User: What surface does this nanobody cover on its target, a DUF551 domain-containing protein from Enterobacterales?

Target: MNWIKTSKKMPPFGQAVLVVYGQHIQKITYEIIHCDNTNELRWFPHNNSDHDSADLETFDYWMPLSALPQPPEE

Starting nanobody: QVQLQQSGGGLVQAGGSLRLSCAASGRTFSIIYTGWFRQAPGKEREFVGGIEWGGGSTTYADSVRGRFTISRDDAKATVYLQMNSLKPEDTAVYYCATVVTDGPLRPEDITVIWGQGTQVTVSS

Predicted starting complex, target first:
Amino acid sequence: MNWIKTSKKMPPFGQAVLVVYGQHIQKITYEIIHCDNTNELRWFPHNNSDHDSADLETFDYWMPLSALPQPPEE
Amino acid sequence: QVQLQQSGGGLVQAGGSLRLSCAASGRTFSIIYTGWFRQAPGKEREFVGGIEWGGGSTTYADSVRGRFTISRDDAKATVYLQMNSLKPEDTAVYYCATVVTDGPLRPEDITVIWGQGTQVTVSS
């Protein structure tokens, strides 16, 4: 499985995923949460309070933690 | 080049414990995420759990939650899978897989390095 473009499909809410910003895989995982106060969807660091939330547009691509690509045929 | 060295498997009686290790080595890389997977004979590979390297947050499959624990040693670039309360159903070859980066990536690409696999056998 390759990276999923966020504009085509979002991850399930509350599920931690790998994300890409500016062509770089981020070292922490994020989840999408619906923010009641602003009625918007945002990325939140999964189980990590040291990083800020981000606008939905911030991470162009994501990947499930459970579906890493298998090694090349050999 | 990044290499993964797995260790720690073996034969154990039901109810027992084992600790698997997955050590990364090699030239210039940044480790992003390490996942554990397992495959029993005649079955598809299944996700066991994983750990992010930035914040250390862990995720587990329901079948192992509460029995398996994933931890890491940053200085050794090593991830551990502590398996407790083992059941015959846990018998499988266990693989670690590590997501790494050494620079910008194209959106369709990902660099995942897989370990060689370690047999775990749980007898009843």

Advisor: It covers a largely hydrophobic patch around target Leu18, Leu65, Leu68 and Pro69, along with the loop from Gln23 to Thr29, which offers backbone hydrogen bonds. The nanobody uses its framework and all three binding loops, CDR1 to CDR3. Numbering is sequential along each chain, with no antibody scheme. All structures and binding effects here are computed, and none has been tested experimentally.

User: What happens with Ile32 to Val and Tyr33 to Arg, in the binder's CDR1?

Advisor: This mutant is a far poorer predicted binder, so the starting sequence remains the working design. Ile32 originally rests against target Ile25 and Lys27, and Tyr33 against Leu18, Leu65 and Leu68. The mutant cannot be placed reliably. A charge among those leucines is plausibly costly, but neither mutation is isolated.

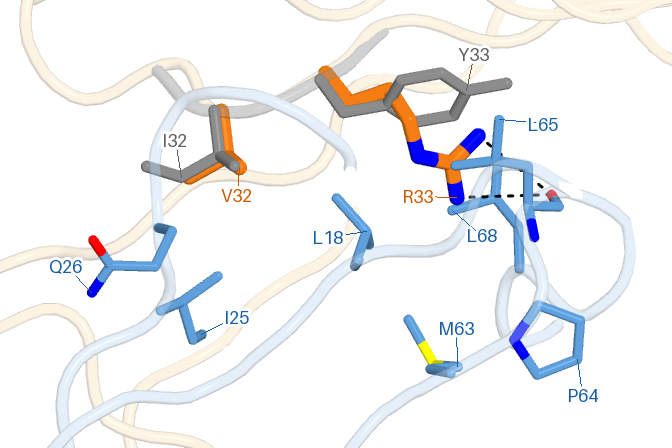
Binder Ile32 to Val and Tyr33 to Arg, with old side chains gray, new ones orange, and target residues including Leu18, Ile25, Leu65 and Leu68 blue. These views use one predicted model apiece and draw its polar contacts as dashes; some don't hold up in repeat predictions, and the text doesn't count them.

User: And Pro104 to Ala, in CDR3?

Advisor: It ranks about the same and is not kept. Proline leans on target His24, which alanine only grazes, and binder Leu105 shifts its backbone hydrogen bond from target Gln23 to Ile25. The proline contact appears dispensable.

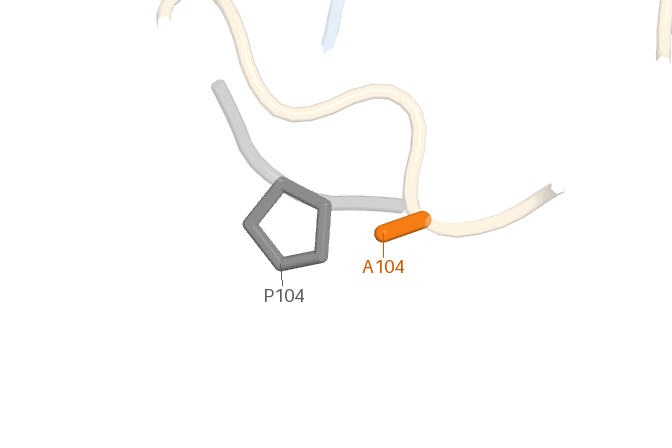
Binder Pro104 to Ala, with the old binder laid onto the new pose.

User: What about Pro107 to Leu, in the same loop?

Advisor: Predicted affinity rises, and this becomes the working design. Proline touches target Tyr61, whereas leucine meets Trp3 and Val20 and forms a backbone hydrogen bond with Gln23. Binder Leu105 now pairs with target Ile25, while binder Asp109 loses its bond to Trp3. Leucine offers longer hydrophobic reach and the backbone NH that proline lacks, and either could help.

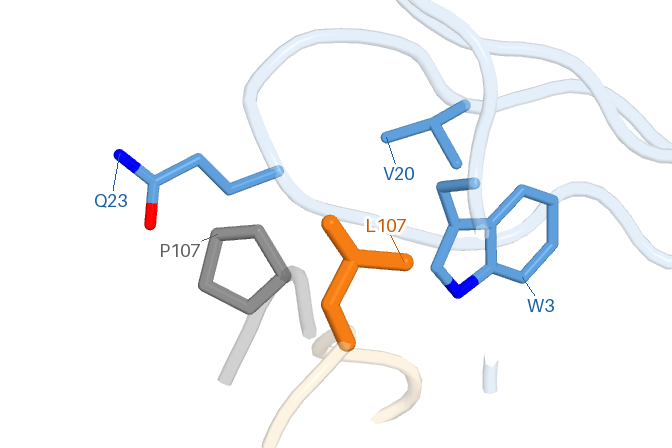
Binder Pro107 to Leu near target Trp3, Val20 and Gln23, with the old binder laid onto the new pose.

User: How does Tyr33 to Met fare together with Glu52 to Leu in CDR2?

Advisor: The pair comes out far behind in the prediction and is dropped. In the working design, Tyr33 sits among the target's leucines, while Glu52 touches target Ile28 and hydrogen-bonds to the backbone and side chain of Thr29. A leucine side chain cannot make those bonds, but with both residues changed and no trustworthy pose, the cause stays uncertain.

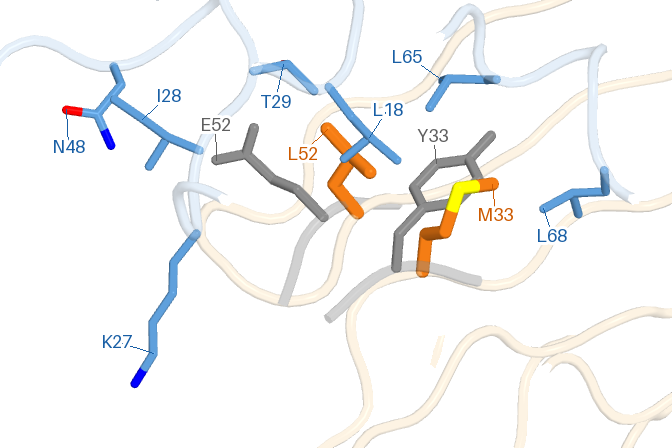
Binder Tyr33 to Met and Glu52 to Leu, with target Leu18, Ile28, Thr29, Leu65 and Leu68.

User: And Ser57 to Ala in CDR2, with Ile110 to Val in CDR3?

Advisor: This mutant ranks higher, and both mutations join the working design. Ser57 hydrogen-bonds to the backbone of target His46 and Asn47, while alanine simply nestles against His46. Val110 keeps isoleucine's contact with target Ile25 but gives up Trp3. These contacts do not clearly explain the gain, and neither mutation can take the credit alone.

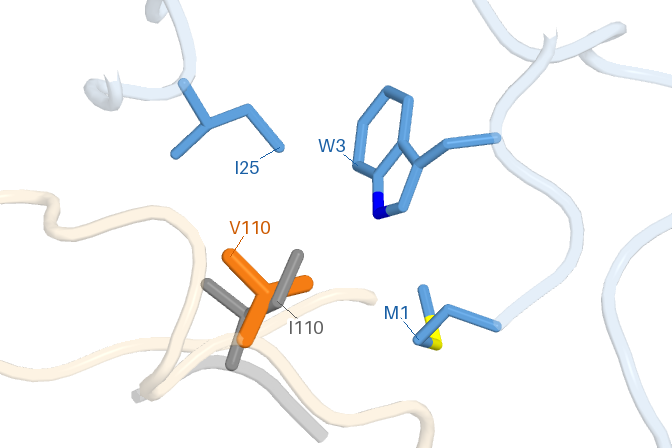
Binder Ile110 to Val, with target Met1, Trp3 and Ile25.

User: What does Glu52 to Met do?

Advisor: Predicted affinity falls sharply, so Glu52 stays. Methionine touches target Leu18, Lys27, Ile28 and Thr29, but the hydrogen bonds to Thr29 vanish. So do the backbone bond between binder Gly54 and target Lys27 and some CDR1 contacts. Extra hydrophobic contact apparently cannot replace this polar anchor.

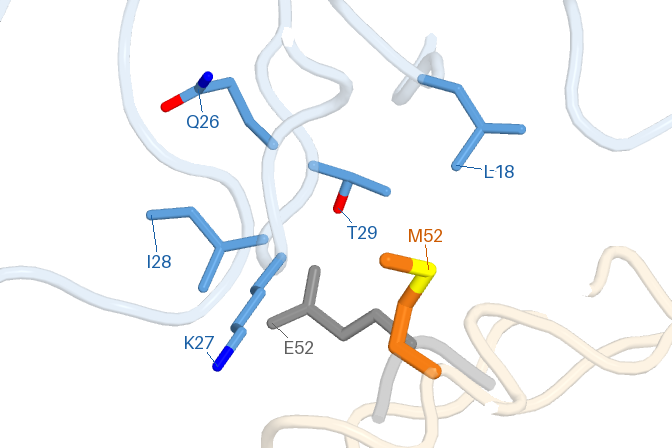
Binder Glu52 to Met, with target Leu18, Lys27, Ile28 and Thr29.

User: What about Gly55 to Leu, in CDR2?

Advisor: It is expected to be a stronger binder and is carried forward. Glycine only brushes target Lys27 and Ile28, whereas leucine lies against Ile28 and His51. Binder Glu52 also gains close contact with target Thr29. The added side chain probably covers surface that glycine leaves unused.

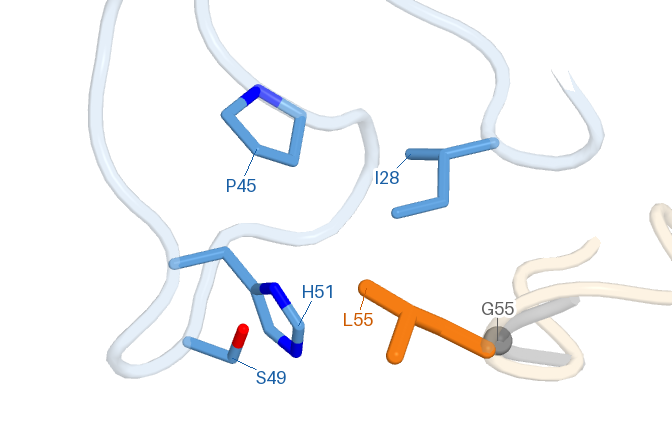
Binder Gly55 to Leu, with target Ile28, Pro45, Ser49 and His51.

User: And Ile31 to Leu in CDR1, with Leu105 to Ser in CDR3?

Advisor: The prediction is about level, and neither is kept. Ile31 hardly reaches target Lys27, while Leu31 hydrogen-bonds to it through its own backbone. Ser105 loses leucine's contact with Lys27 but retains the backbone bond to target Ile25, and binder Pro104 gains a bond to target His24. Gains and losses may cancel.

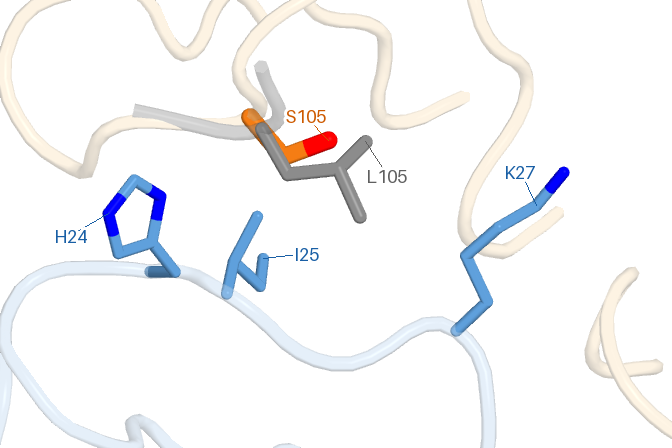
Binder Leu105 to Ser, with target His24, Ile25 and Lys27.

User: How about Glu52 to Asp, with Asp109 to Asn in CDR3?

Advisor: Predicted affinity is essentially unchanged, and the working design stands. The shorter aspartate loses contact with target Ile28 but preserves the hydrogen bonds to Thr29, suggesting that those matter more. Binder position 109 makes no consistent target contact with either residue.

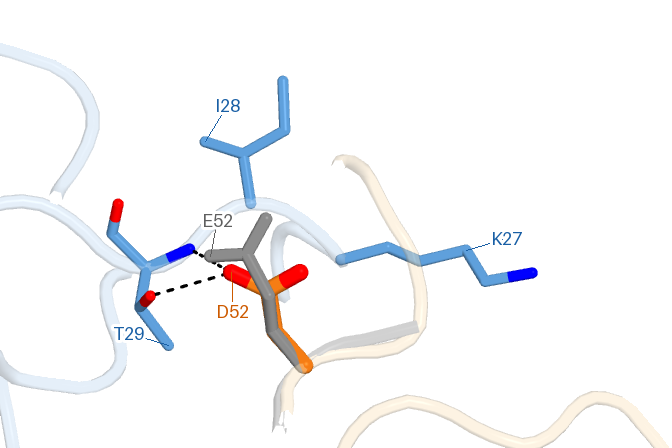
Binder Glu52 to Asp, with target Lys27, Ile28 and Thr29.

User: What happens with Thr59 to Leu, in CDR2?

Advisor: It ranks lower and is set aside. Both residues touch target Leu65, but only threonine hydrogen-bonds to His46. Losing that bond likely outweighs a new contact between binder Val99 and target Leu18.

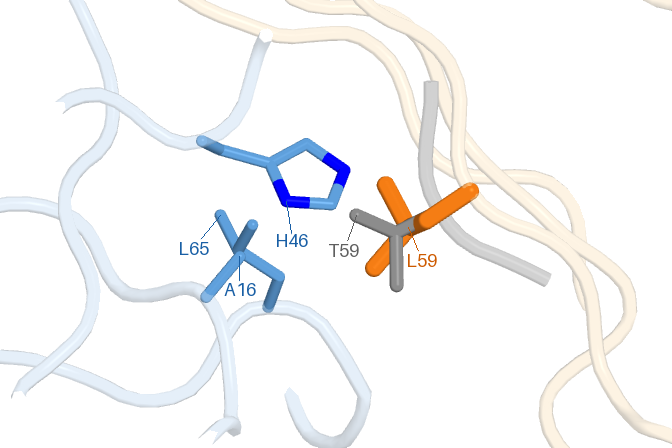
Binder Thr59 to Leu, with target Ala16, His46 and Leu65.

User: And Ala57 to Gly?

Advisor: It comes out roughly even in the prediction, so alanine stays. Alanine rests on target His46, while glycine only skims His46 and Asn47. The methyl group seems to contribute little.

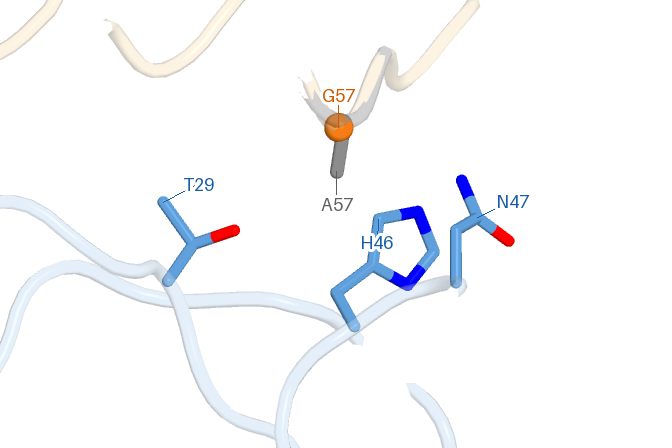
Binder Ala57 to Gly, with target Thr29, His46 and Asn47.

User: What does Ile32 to Tyr do?

Advisor: It gives a poorer predicted binder and is not adopted. Tyrosine keeps the contacts with target Ile25 and Lys27 and adds Gln26. However, binder Leu105 loses its backbone bond to Ile25 and its contact with Lys27, and binder Leu107 no longer leans on target Gln23. The larger ring may crowd CDR3 away from this loop.

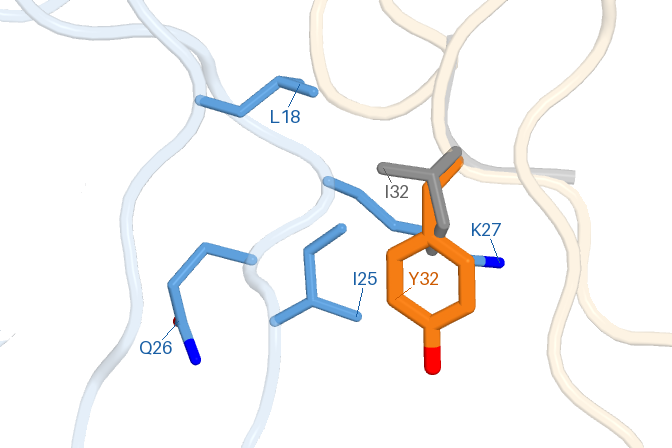
Binder Ile32 to Tyr, with target Leu18, Ile25, Gln26 and Lys27.

User: And Val110 to Phe?

Advisor: Predicted affinity falls, so valine remains. In the working design valine touches target Met1 and Ile25. Phenylalanine adds Trp3 and Met63, while binder Val112 loses contact with Met1. The ring may be too bulky, although the contacts alone do not explain the drop.

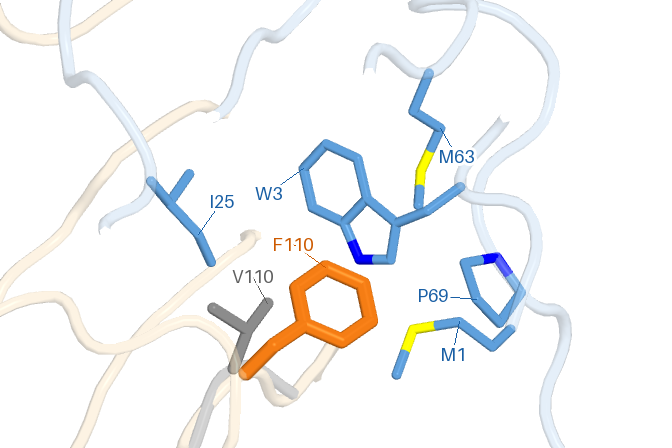
Binder Val110 to Phe, with target Met1, Trp3, Ile25 and Met63.

User: What about Glu52 to Tyr?

Advisor: This is expected to be a much weaker binder and is discarded. No dependable pose emerges, so the new contacts are unknown. A large aromatic ring probably cannot reproduce the carboxylate's hydrogen bonds to target Thr29.

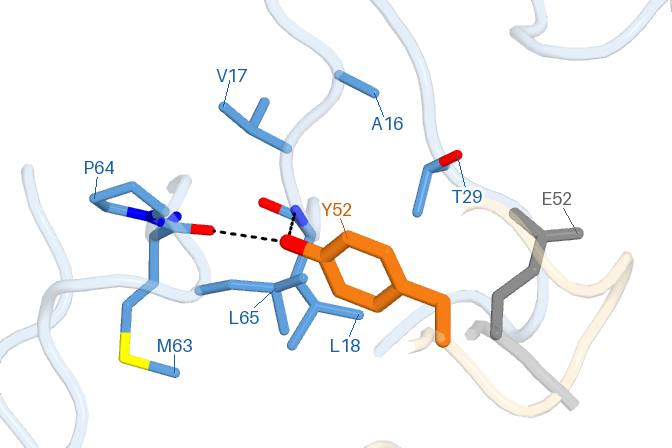
Binder Glu52 to Tyr, with target Ala16, Leu18, Thr29 and Leu65.

User: How do Leu55 to Ile and Leu105 to Ile fare together?

Advisor: They come out behind in the prediction, and both leucines stay. Ile55 retains target Ile28 but loses His51. Ile105 keeps the backbone bond to target Ile25, but its side chain meets Ile25 in place of Lys27. Either change could be responsible.

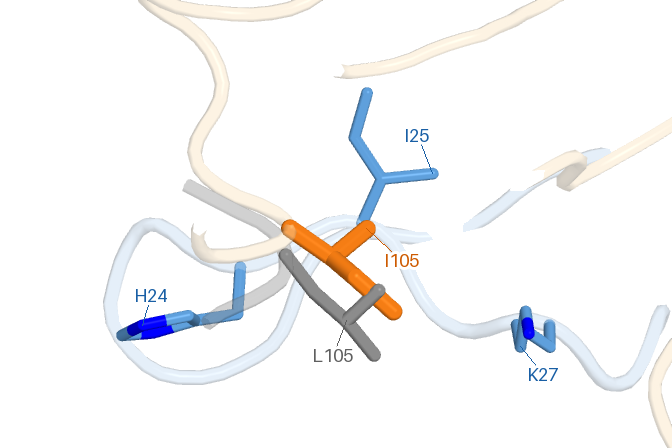
Binder Leu105 to Ile, with target His24, Ile25 and Lys27.

User: And Leu105 to Ile alone?

Advisor: It also ranks lower than the working design and is dropped. The backbone bond to target Ile25 persists, while side-chain contact moves from Lys27 to His24. This mutation could account for the pair's decline, leaving Ile55's effect unresolved. Serine also loses Lys27, yet is tolerated alongside Leu31, so isoleucine's branching next to the backbone may be the problem.

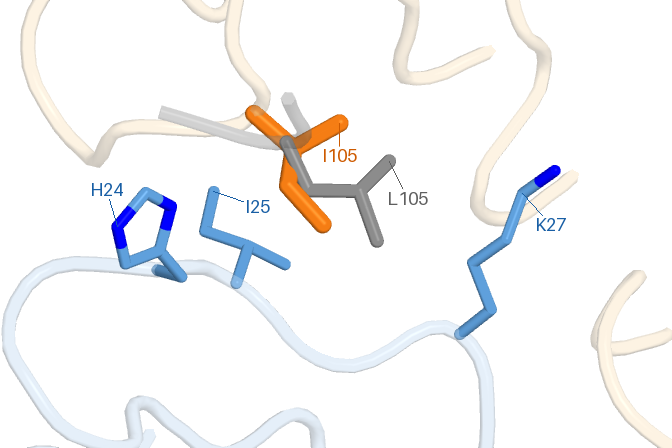
Binder Leu105 to Ile, beside target His24, Ile25 and Lys27.

User: Which design is best overall?

Advisor: The one carrying Gly55 to Leu, Ser57 to Ala, Pro107 to Leu and Ile110 to Val. It is a far better predicted binder than the starting nanobody, and its interface is modelled with confidence.

Final nanobody: QVQLQQSGGGLVQAGGSLRLSCAASGRTFSIIYTGWFRQAPGKEREFVGGIEWGLGATTYADSVRGRFTISRDDAKATVYLQMNSLKPEDTAVYYCATVVTDGPLRLEDVTVIWGQGTQVTVSS

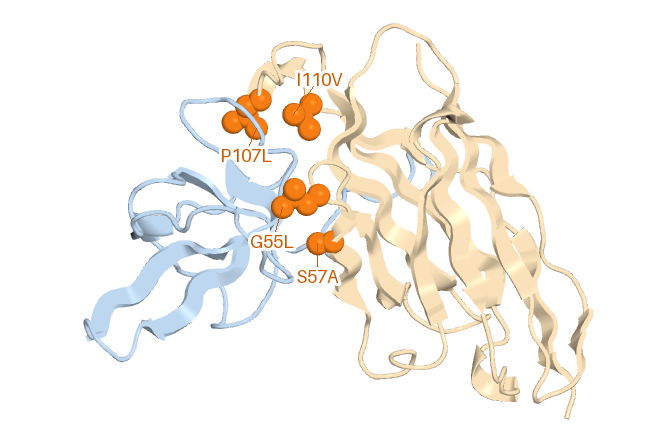
The whole final complex, with the target pale blue, the binder pale orange and side chains that differ from the start as orange spheres.

User: What does this target want from a binder?

Advisor: The predictions favor polar anchors surrounded by well-fitted hydrophobic side chains. Binder position 52 prefers a carboxylate, Glu or apparently Asp, bonded to target Thr29, and threonine at 59 supplies a hydrogen bond to target His46. Leucine suits position 55, against target Ile28 and His51, and position 107, against Trp3 and Val20. The backbones of binder Gly54, Leu105 and Leu107 pair with target Lys27, Ile25 and Gln23, respectively.

Binder Tyr33 and the framework aromatics Phe37, Phe47 and Trp114 cover the target's leucine- and proline-rich patch. They look worth keeping, though Tyr33 is changed only in paired mutants and the others not at all. Positions 57, 104 and 109 appear tolerant of the modest changes tried.

The predictions disfavor hydrophobic or aromatic replacements at 52, leucine at 59, isoleucine at 105, and aromatic rings at 32 and 110, where smaller aliphatic residues do better. Touching more of the target is not enough, especially when it costs an existing hydrogen bond.